Side-chain changes in a minibinder against phosphohistidine phosphatase

The target is a phosphohistidine phosphatase from Pseudomonadaceae.

Target sequence: MKLWLLRHGEAEARAPSDELRELTPAGRAAVLRSAAQLQGADLQLILASPYVRARQTAALVQQHLAWAGEPHTAGWATPDGEPERALVELERQGVERLLLVTHNPFVGDLAGWLLHGHRQAPVPMGTACLLCLEAPLPLAGGFDLVKRFDA

Starting binder: MTPREVDLSIRRQAYDLYEENGRGRPNLRKVKALRKSVIAAYEAGDITEKEFKAFMRNLDKLERVVLATIEEQIRNGGPPSPAAASASQR

Backbone model:
Amino acid sequence: MKLWLLRHGEAEARAPSDELRELTPAGRAAVLRSAAQLQGADLQLILASPYVRARQTAALVQQHLAWAGEPHTAGWATPDGEPERALVELERQGVERLLLVTHNPFVGDLAGWLLHGHRQAPVPMGTACLLCLEAPLPLAGGFDLVKRFDA
Amino acid sequence: MTPREVDLSIRRQAYDLYEENGRGRPNLRKVKALRKSVIAAYEAGDITEKEFKAFMRNLDKLERVVLATIEEQIRNGGPPSPAAASASQR
Repeated sequence: MKLWLLRHGEAEARAPSDELRELTPAGRAAVLRSAAQLQGADLQLILASPYVRARQTAALVQQHLAWAGEPHTAGWATPDGEPERALVELERQGVERLLLVTHNPFVGDLAGWLLHGHRQAPVPMGTACLLCLEAPLPLAGGFDLVKRFDA
Repeated sequence: MTPREVDLSIRRQAYDLYEENGRGRPNLRKVKALRKSVIAAYEAGDITEKEFKAFMRNLDKLERVVLATIEEQIRNGGPPSPAAASASQR
């Protein structure tokens, strides 16, 4: 499995609710810099949290790559998501190369858990930070960090 | 147990060993026991050769991380000697 993890771009502080906060202009620009790092990734699937800022991030990636598919919503990929459930859901997709667009603390917790097999060292990720994790079989602690880009 | 249940059991045990090690509770004996269980699961046909190789690579990493933690604890928690204590504080 080659798993790309992307934290959504910078979002506006003000919105009717947290789920509705939209990307800032600077957040969109940062996402486009991270999207450029996905050139040639040959993604089979793009998943995003249902939150507006994550969906906007995924849409910018899709547009930049001219990716032929449509991003799908992953209801389990919210800020409070659980790494163990996430890995089950990622395996259930049945694809080898995929992008997940999501939030802290979940994205950092998930990345740390996949790399180390424990939750004591989450990966620090700024907004629009992109990681590529790779494993021959998707086991906690069995992934290697093969790319990091801080937008 | 079904092959899926065997796979999930191996994954859970590896996760628990990584987590305990990260909390300062390394357990080499359980890592070696889990390796034997993975070999037995492969010989019983409960996991594929691809899964077996991936589990063995994960266990090699787990063993290295556990040994490193044990060595660090011995270095930090060993009986005080003037040379060893001075080196540890640098």

All structures and binding outcomes here are computed predictions, not laboratory measurements.

1. Binder Arg12 forms a salt bridge with target Glu84, and binder Phe55 rests against target Leu139. With arginine 12 to valine and phenylalanine 55 to valine, would the complex be more or less stable? Less stable, by prediction, so the starting binder remains the incumbent. No reliable binding arrangement emerges; lost charge, lost bulk or both may be responsible.

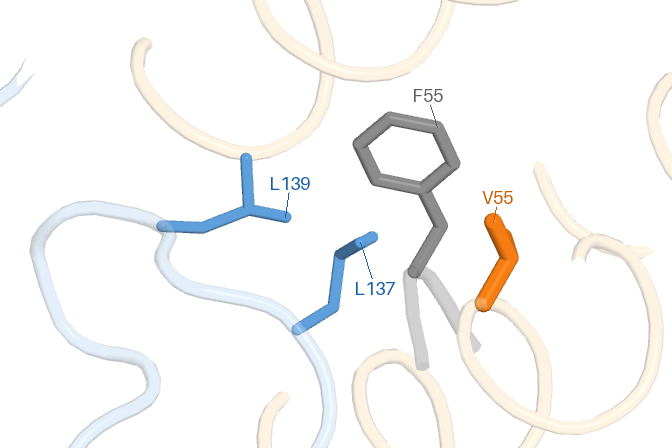
Phenylalanine 55 to valine, with the old side chain gray, the new one orange, and target Leu137 and Leu139 blue. Dashes in these pictures mark polar contacts in a single prediction; a bond that most other predictions lack is treated as absent in the text.

2. Binder Tyr18 lies against target Gly117 and Gly141. Is the tyrosine 18 to glutamine design a stronger binder? Yes, it is predicted to be far stronger, and becomes the incumbent. Gln18 still meets Gly117 and hydrogen-bonds to the backbone of target Ala140, as binder Tyr15 now does. Binder Arg57 gains bonds to target Gly142 and Asp144. A slimmer, flexible amide probably suits this exposed backbone better than a ring.

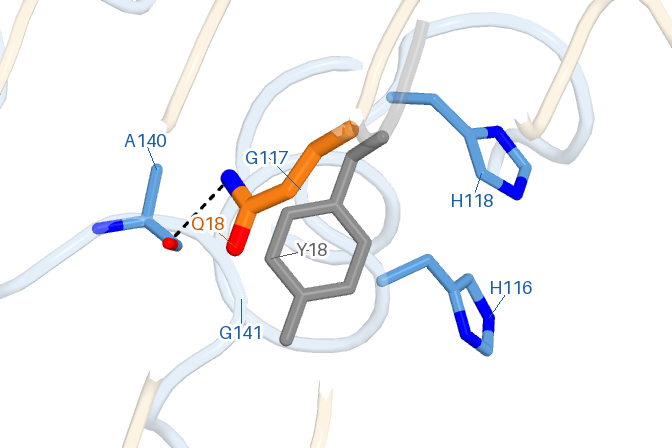
Tyrosine 18 to glutamine, with target Gly117, Ala140 and Gly141.

3. Binder Gln18 touches target Gly117 and Ala140, while binder Arg23 leans on target Gln120. Do glutamine 18 to asparagine and arginine 23 to tyrosine impair binding? Yes, predicted binding is severely impaired. The binder's placement is uncertain. Asparagine may be too short to reach the backbone, though the tyrosine could also be at fault.

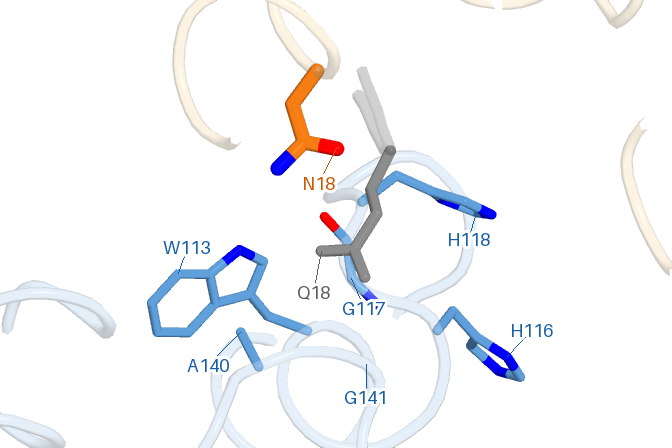
Glutamine 18 to asparagine, overlaid on the incumbent's pose, with target Gly117 and Ala140.

4. Binder Arg23 meets target Gln120; binder Arg57 touches target Pro136, hydrogen-bonds to the Gly142 backbone and pairs with Asp144. Would ordering arginine 23 to threonine with arginine 57 to aspartate give a better binder? No, a much worse one is expected. The contacts cannot be trusted, but repulsion between the new aspartate and Asp144 plausibly contributes.

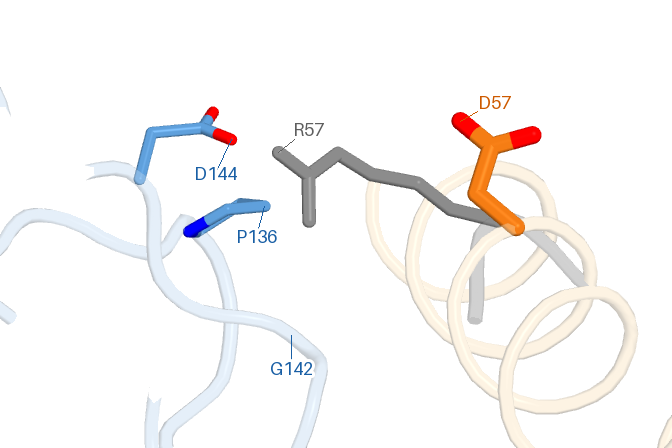
Arginine 57 to aspartate, with target Pro136, Gly142 and Asp144.

5. Binder Gln18 sits against target Gly117 and bonds to the Ala140 backbone. If we change glutamine 18 to threonine, do we lose affinity? Yes, predicted affinity falls sharply. No dependable pose is found. Threonine is also polar, but its short, branched side chain probably cannot span the gap.

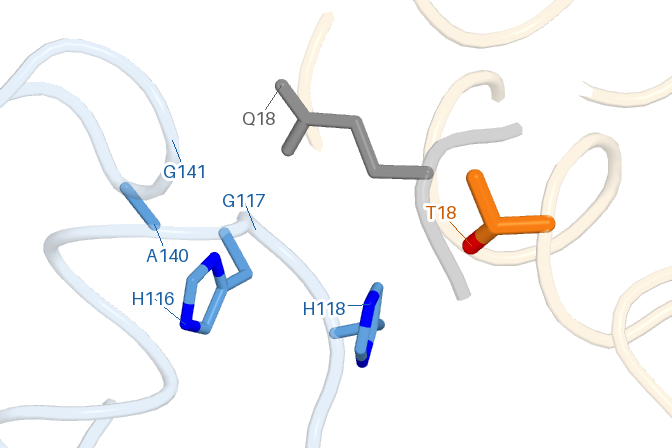
Glutamine 18 to threonine, overlaid on the incumbent's pose, with target Gly117 and Ala140.

6. Binder Arg23 lies along target Gln120. How does arginine 23 to histidine affect the thermodynamic favourability of binding? Computed favourability goes down steeply. His23 keeps the contact and adds a hydrogen bond to Gln120, but binder Tyr15 loses its bond to target Ala140. That loss may matter, since the local contacts do not explain the drop.

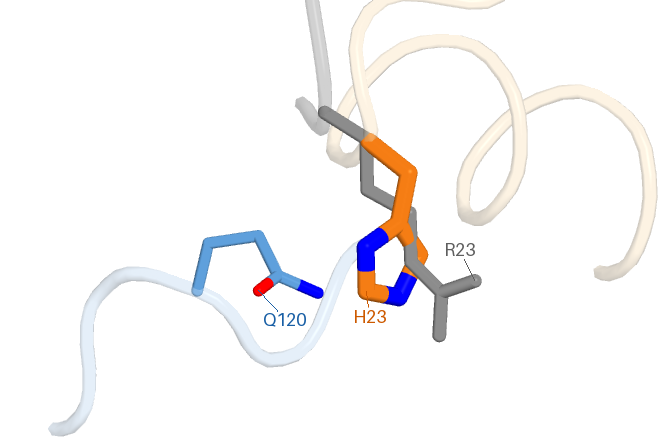
Arginine 23 to histidine, with target Gln120.

7. Binder Arg12 pairs with target Glu84, and binder Arg57 meets target Pro136, Gly142 and Asp144. With arginine 12 to proline and arginine 57 to leucine, would the complex be more or less stable? Far less stable, as modelled. The binder has no convincing placement. Neither replacement can form a salt bridge, and proline may also distort the first helix.

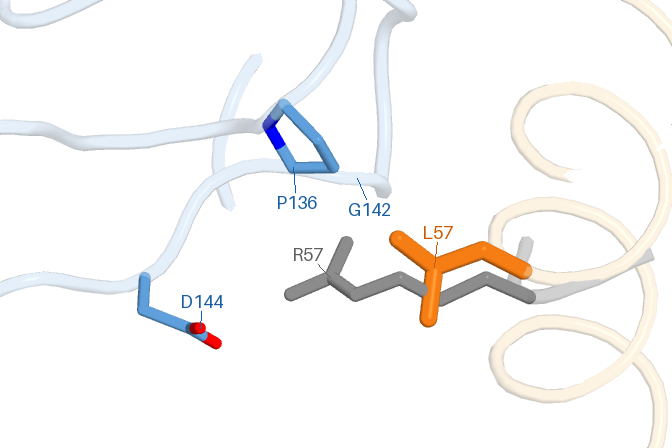
Arginine 57 to leucine, overlaid on the incumbent's pose, with target Pro136, Gly142 and Asp144.

8. Binder Arg12 bridges to target Glu84, while binder Glu51 grazes target Leu137. Is the design with arginine 12 to lysine and glutamate 51 to aspartate a stronger binder? No, it is predicted to be much weaker. Its interface is uncertain. Both charges are preserved, suggesting that reach or shape matters at one or both positions.

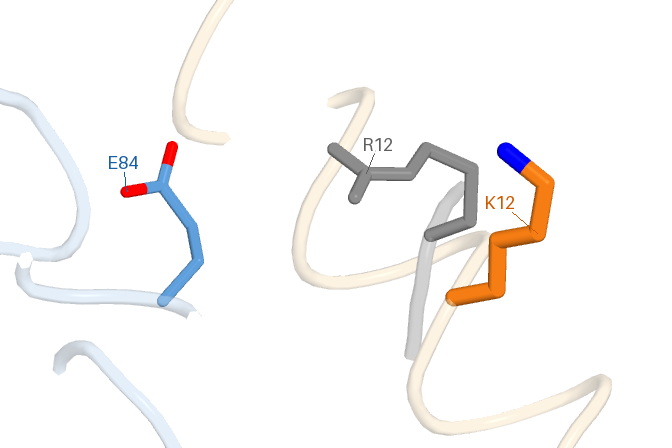
Arginine 12 to lysine, with target Glu84.

9. Binder Asp7 has no consistent target partner, and binder Lys50 brushes target Pro136 and Leu137. Do aspartate 7 to tyrosine and lysine 50 to valine impair binding? No, they greatly improve predicted binding, and both enter the incumbent. Tyr7 lightly touches target Leu137 and Leu139, and Val50 just reaches Leu137. Removing charges beside this hydrophobic patch may help, but such faint contacts hardly explain so large a gain.

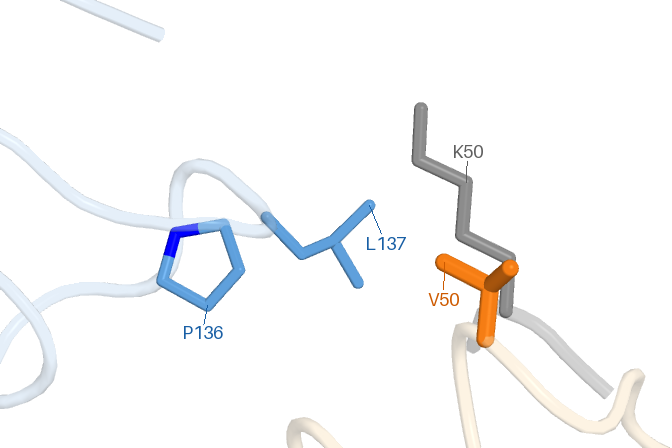
Lysine 50 to valine, with target Pro136 and Leu137.

10. Binder Asn58 touches target Leu139 and bonds to the Ala140 backbone; binder Ser88 makes no lasting contact. Would ordering asparagine 58 to leucine with serine 88 to arginine give a better binder? Yes, a better one is predicted, and it becomes the incumbent. Leu58 gives up the hydrogen bond and nestles against target Leu139 and Gly141, while Arg88 stays unengaged. Hydrophobic packing is the likelier cause, although neither change is tested alone.

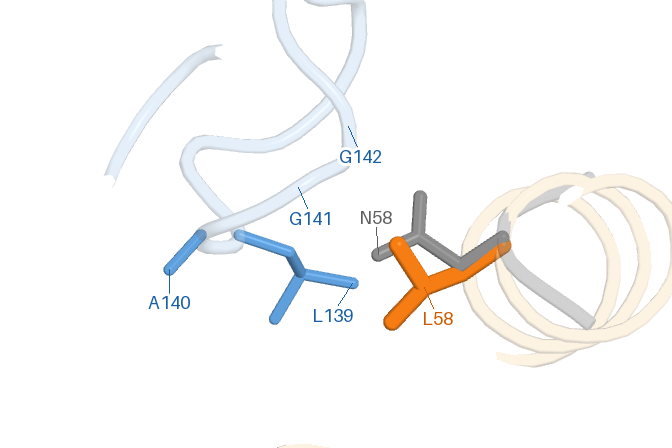
Asparagine 58 to leucine, with target Leu139, Ala140 and Gly141.

11. Binder Ala54 sits on target Leu137, and binder Lys61 bonds to the target backbone at Leu115 and Gly141. If we change alanine 54 to leucine and lysine 61 to asparagine, do we lose affinity? Yes, modelled affinity falls a long way. The binder shifts: Leu54 meets target Pro136, Leu137 and Gly142, Asn61 bonds to the backbone of target His116, and binder Gln18 and Glu19 lose their bonds to the target backbone. Extra bulk or shorter reach may unseat it.

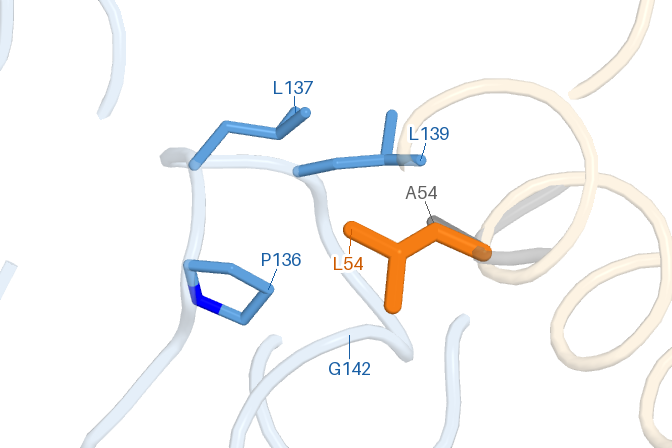
Alanine 54 to leucine, with the old binder overlaid on the new pose beside target Pro136, Leu137 and Gly142.

12. Binder Arg11 touches target Leu139; binder Tyr15 presses against target Trp113 and Ala140, bonding to the latter's backbone. How do arginine 11 to glutamine and tyrosine 15 to glutamine affect the favourability of binding? It goes down in the prediction. Gln11 still meets Leu139, but Gln15 trades the tyrosine's contacts for a hydrogen bond to target Glu84. Losing the ring is a likely cost, though the changes come together.

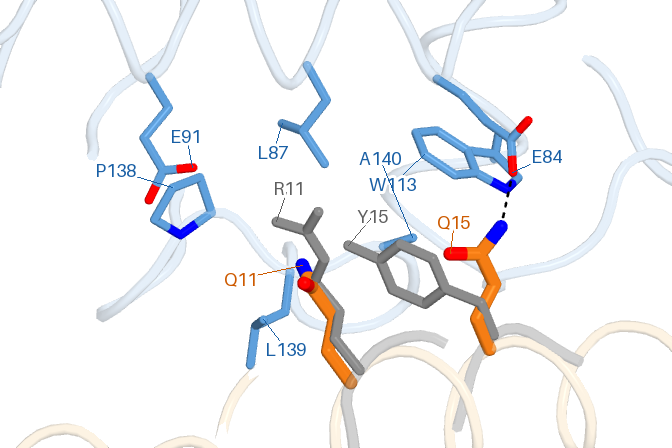
Tyrosine 15 and arginine 11 to glutamine, with target Glu84, Trp113, Leu139 and Ala140.

13. Binder Arg57 engages target Pro136, Gly142 and Asp144. With arginine 57 to lysine, would the complex be more or less stable? About equally stable, by prediction, and the incumbent keeps arginine. Lys57 only skims Asp144, so a positive charge nearby may matter more than arginine's particular bonds.

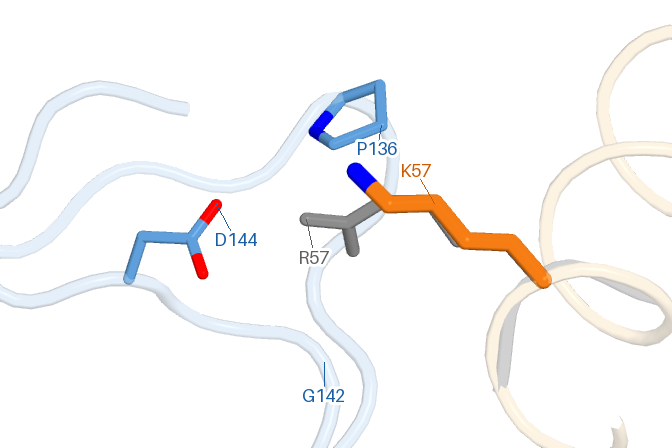
Arginine 57 to lysine, with target Pro136, Gly142 and Asp144.

14. Binder Arg12 and Arg57 form salt bridges with target Glu84 and Asp144, respectively. Is the design with arginine 12 to lysine and arginine 57 to isoleucine a stronger binder? No, it is computed to be far weaker. Neither new residue holds a target contact, and binder Arg23 leaves target Gln120. Losing the Glu84 pairing, the charge near Asp144, or both could account for this.

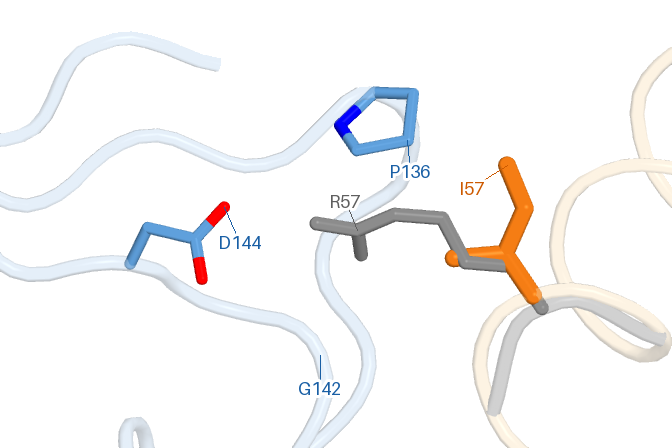
Arginine 57 to isoleucine, with target Pro136, Gly142 and Asp144.

15. Binder Arg23 touches target Gln120, and binder Leu58 covers target Leu139 and Gly141. Do arginine 23 to leucine and leucine 58 to proline impair binding? Yes, predicted binding suffers greatly. Leu23 scarcely reaches Gln120, while Pro58 keeps leucine's partners and adds target Gly142. The binder moves, parting its Arg12 from target Glu84 and its Tyr15 from target Trp113. Proline may bend the third helix, and losing Arg23 may also hurt.

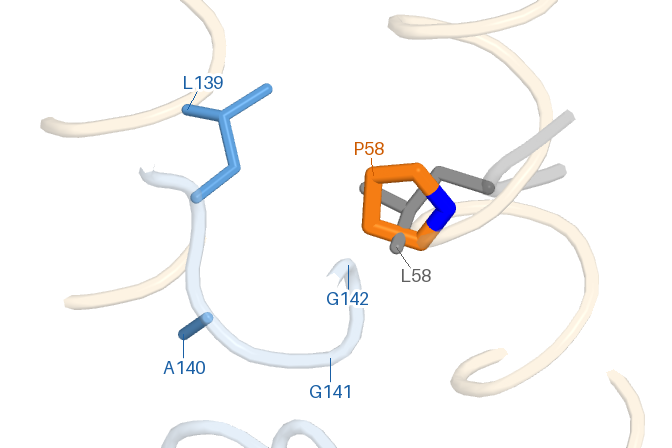
Leucine 58 to proline, with target Leu139, Gly141 and Gly142.

16. Binder Tyr15 contacts target Trp113 and Ala140. Would ordering tyrosine 15 to glutamate give a better binder? No, a worse one is expected. Glu15 lies near the like charge of target Glu84, which loses its salt bridge to binder Arg12. Repulsion and the missing ring probably outweigh a bridge gained between binder Arg11 and target Glu91.

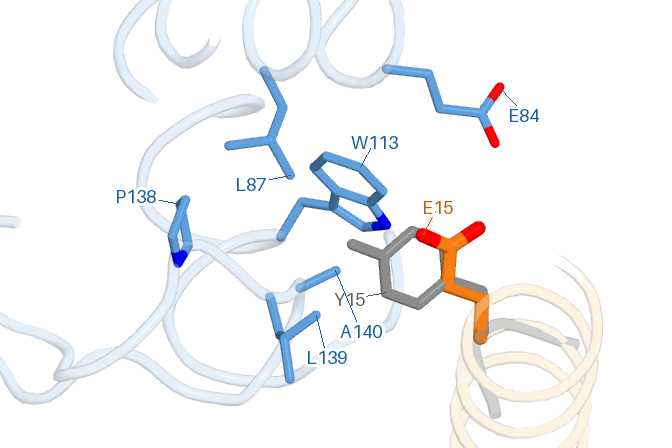
Tyrosine 15 to glutamate, with target Glu84, Trp113 and Ala140.

Design 10 is the best overall, with a confidently modelled interface and far better predicted binding than the start. It carries aspartate 7 to tyrosine, tyrosine 18 to glutamine, lysine 50 to valine, asparagine 58 to leucine and serine 88 to arginine.

Final binder: MTPREVYLSIRRQAYDLQEENGRGRPNLRKVKALRKSVIAAYEAGDITEVEFKAFMRLLDKLERVVLATIEEQIRNGGPPSPAAASARQR

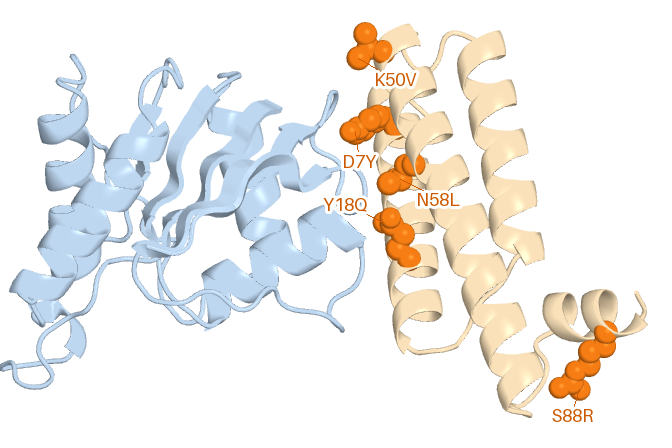
The final complex, with the target pale blue, the binder pale orange and side chains that differ from the start as orange spheres.

The predictions favour a binder that covers the hydrophobic residues of the target's Pro136 to Gly142 loop and bonds to its backbone. On the binder's first helix, that means an aromatic Tyr15 against target Trp113 and the long amide of Gln18 reaching target Ala140. Arginine is preferred at 23, beside target Gln120, and apparently at 12, facing target Glu84, though 12 is never changed alone. Binder Glu19 adds hydrogen bonds to target Arg119 and Gln120.

On the third helix, the favoured design sets small Ala54 and hydrophobic Phe55 and Leu58 against target Leu137 and Leu139, with long binder Lys61 reaching the target backbone. Arginine or lysine serves at 57, near target Asp144. Uncharged residues at binder positions 7 and 50 are favoured as a pair.

The predictions argue against tyrosine or short side chains at 18, histidine at 23 and an acid at 15. On the weaker evidence of paired changes, they also discourage acidic or hydrophobic residues at 57, bulk at 54, a shorter residue at 61 and proline within either helix.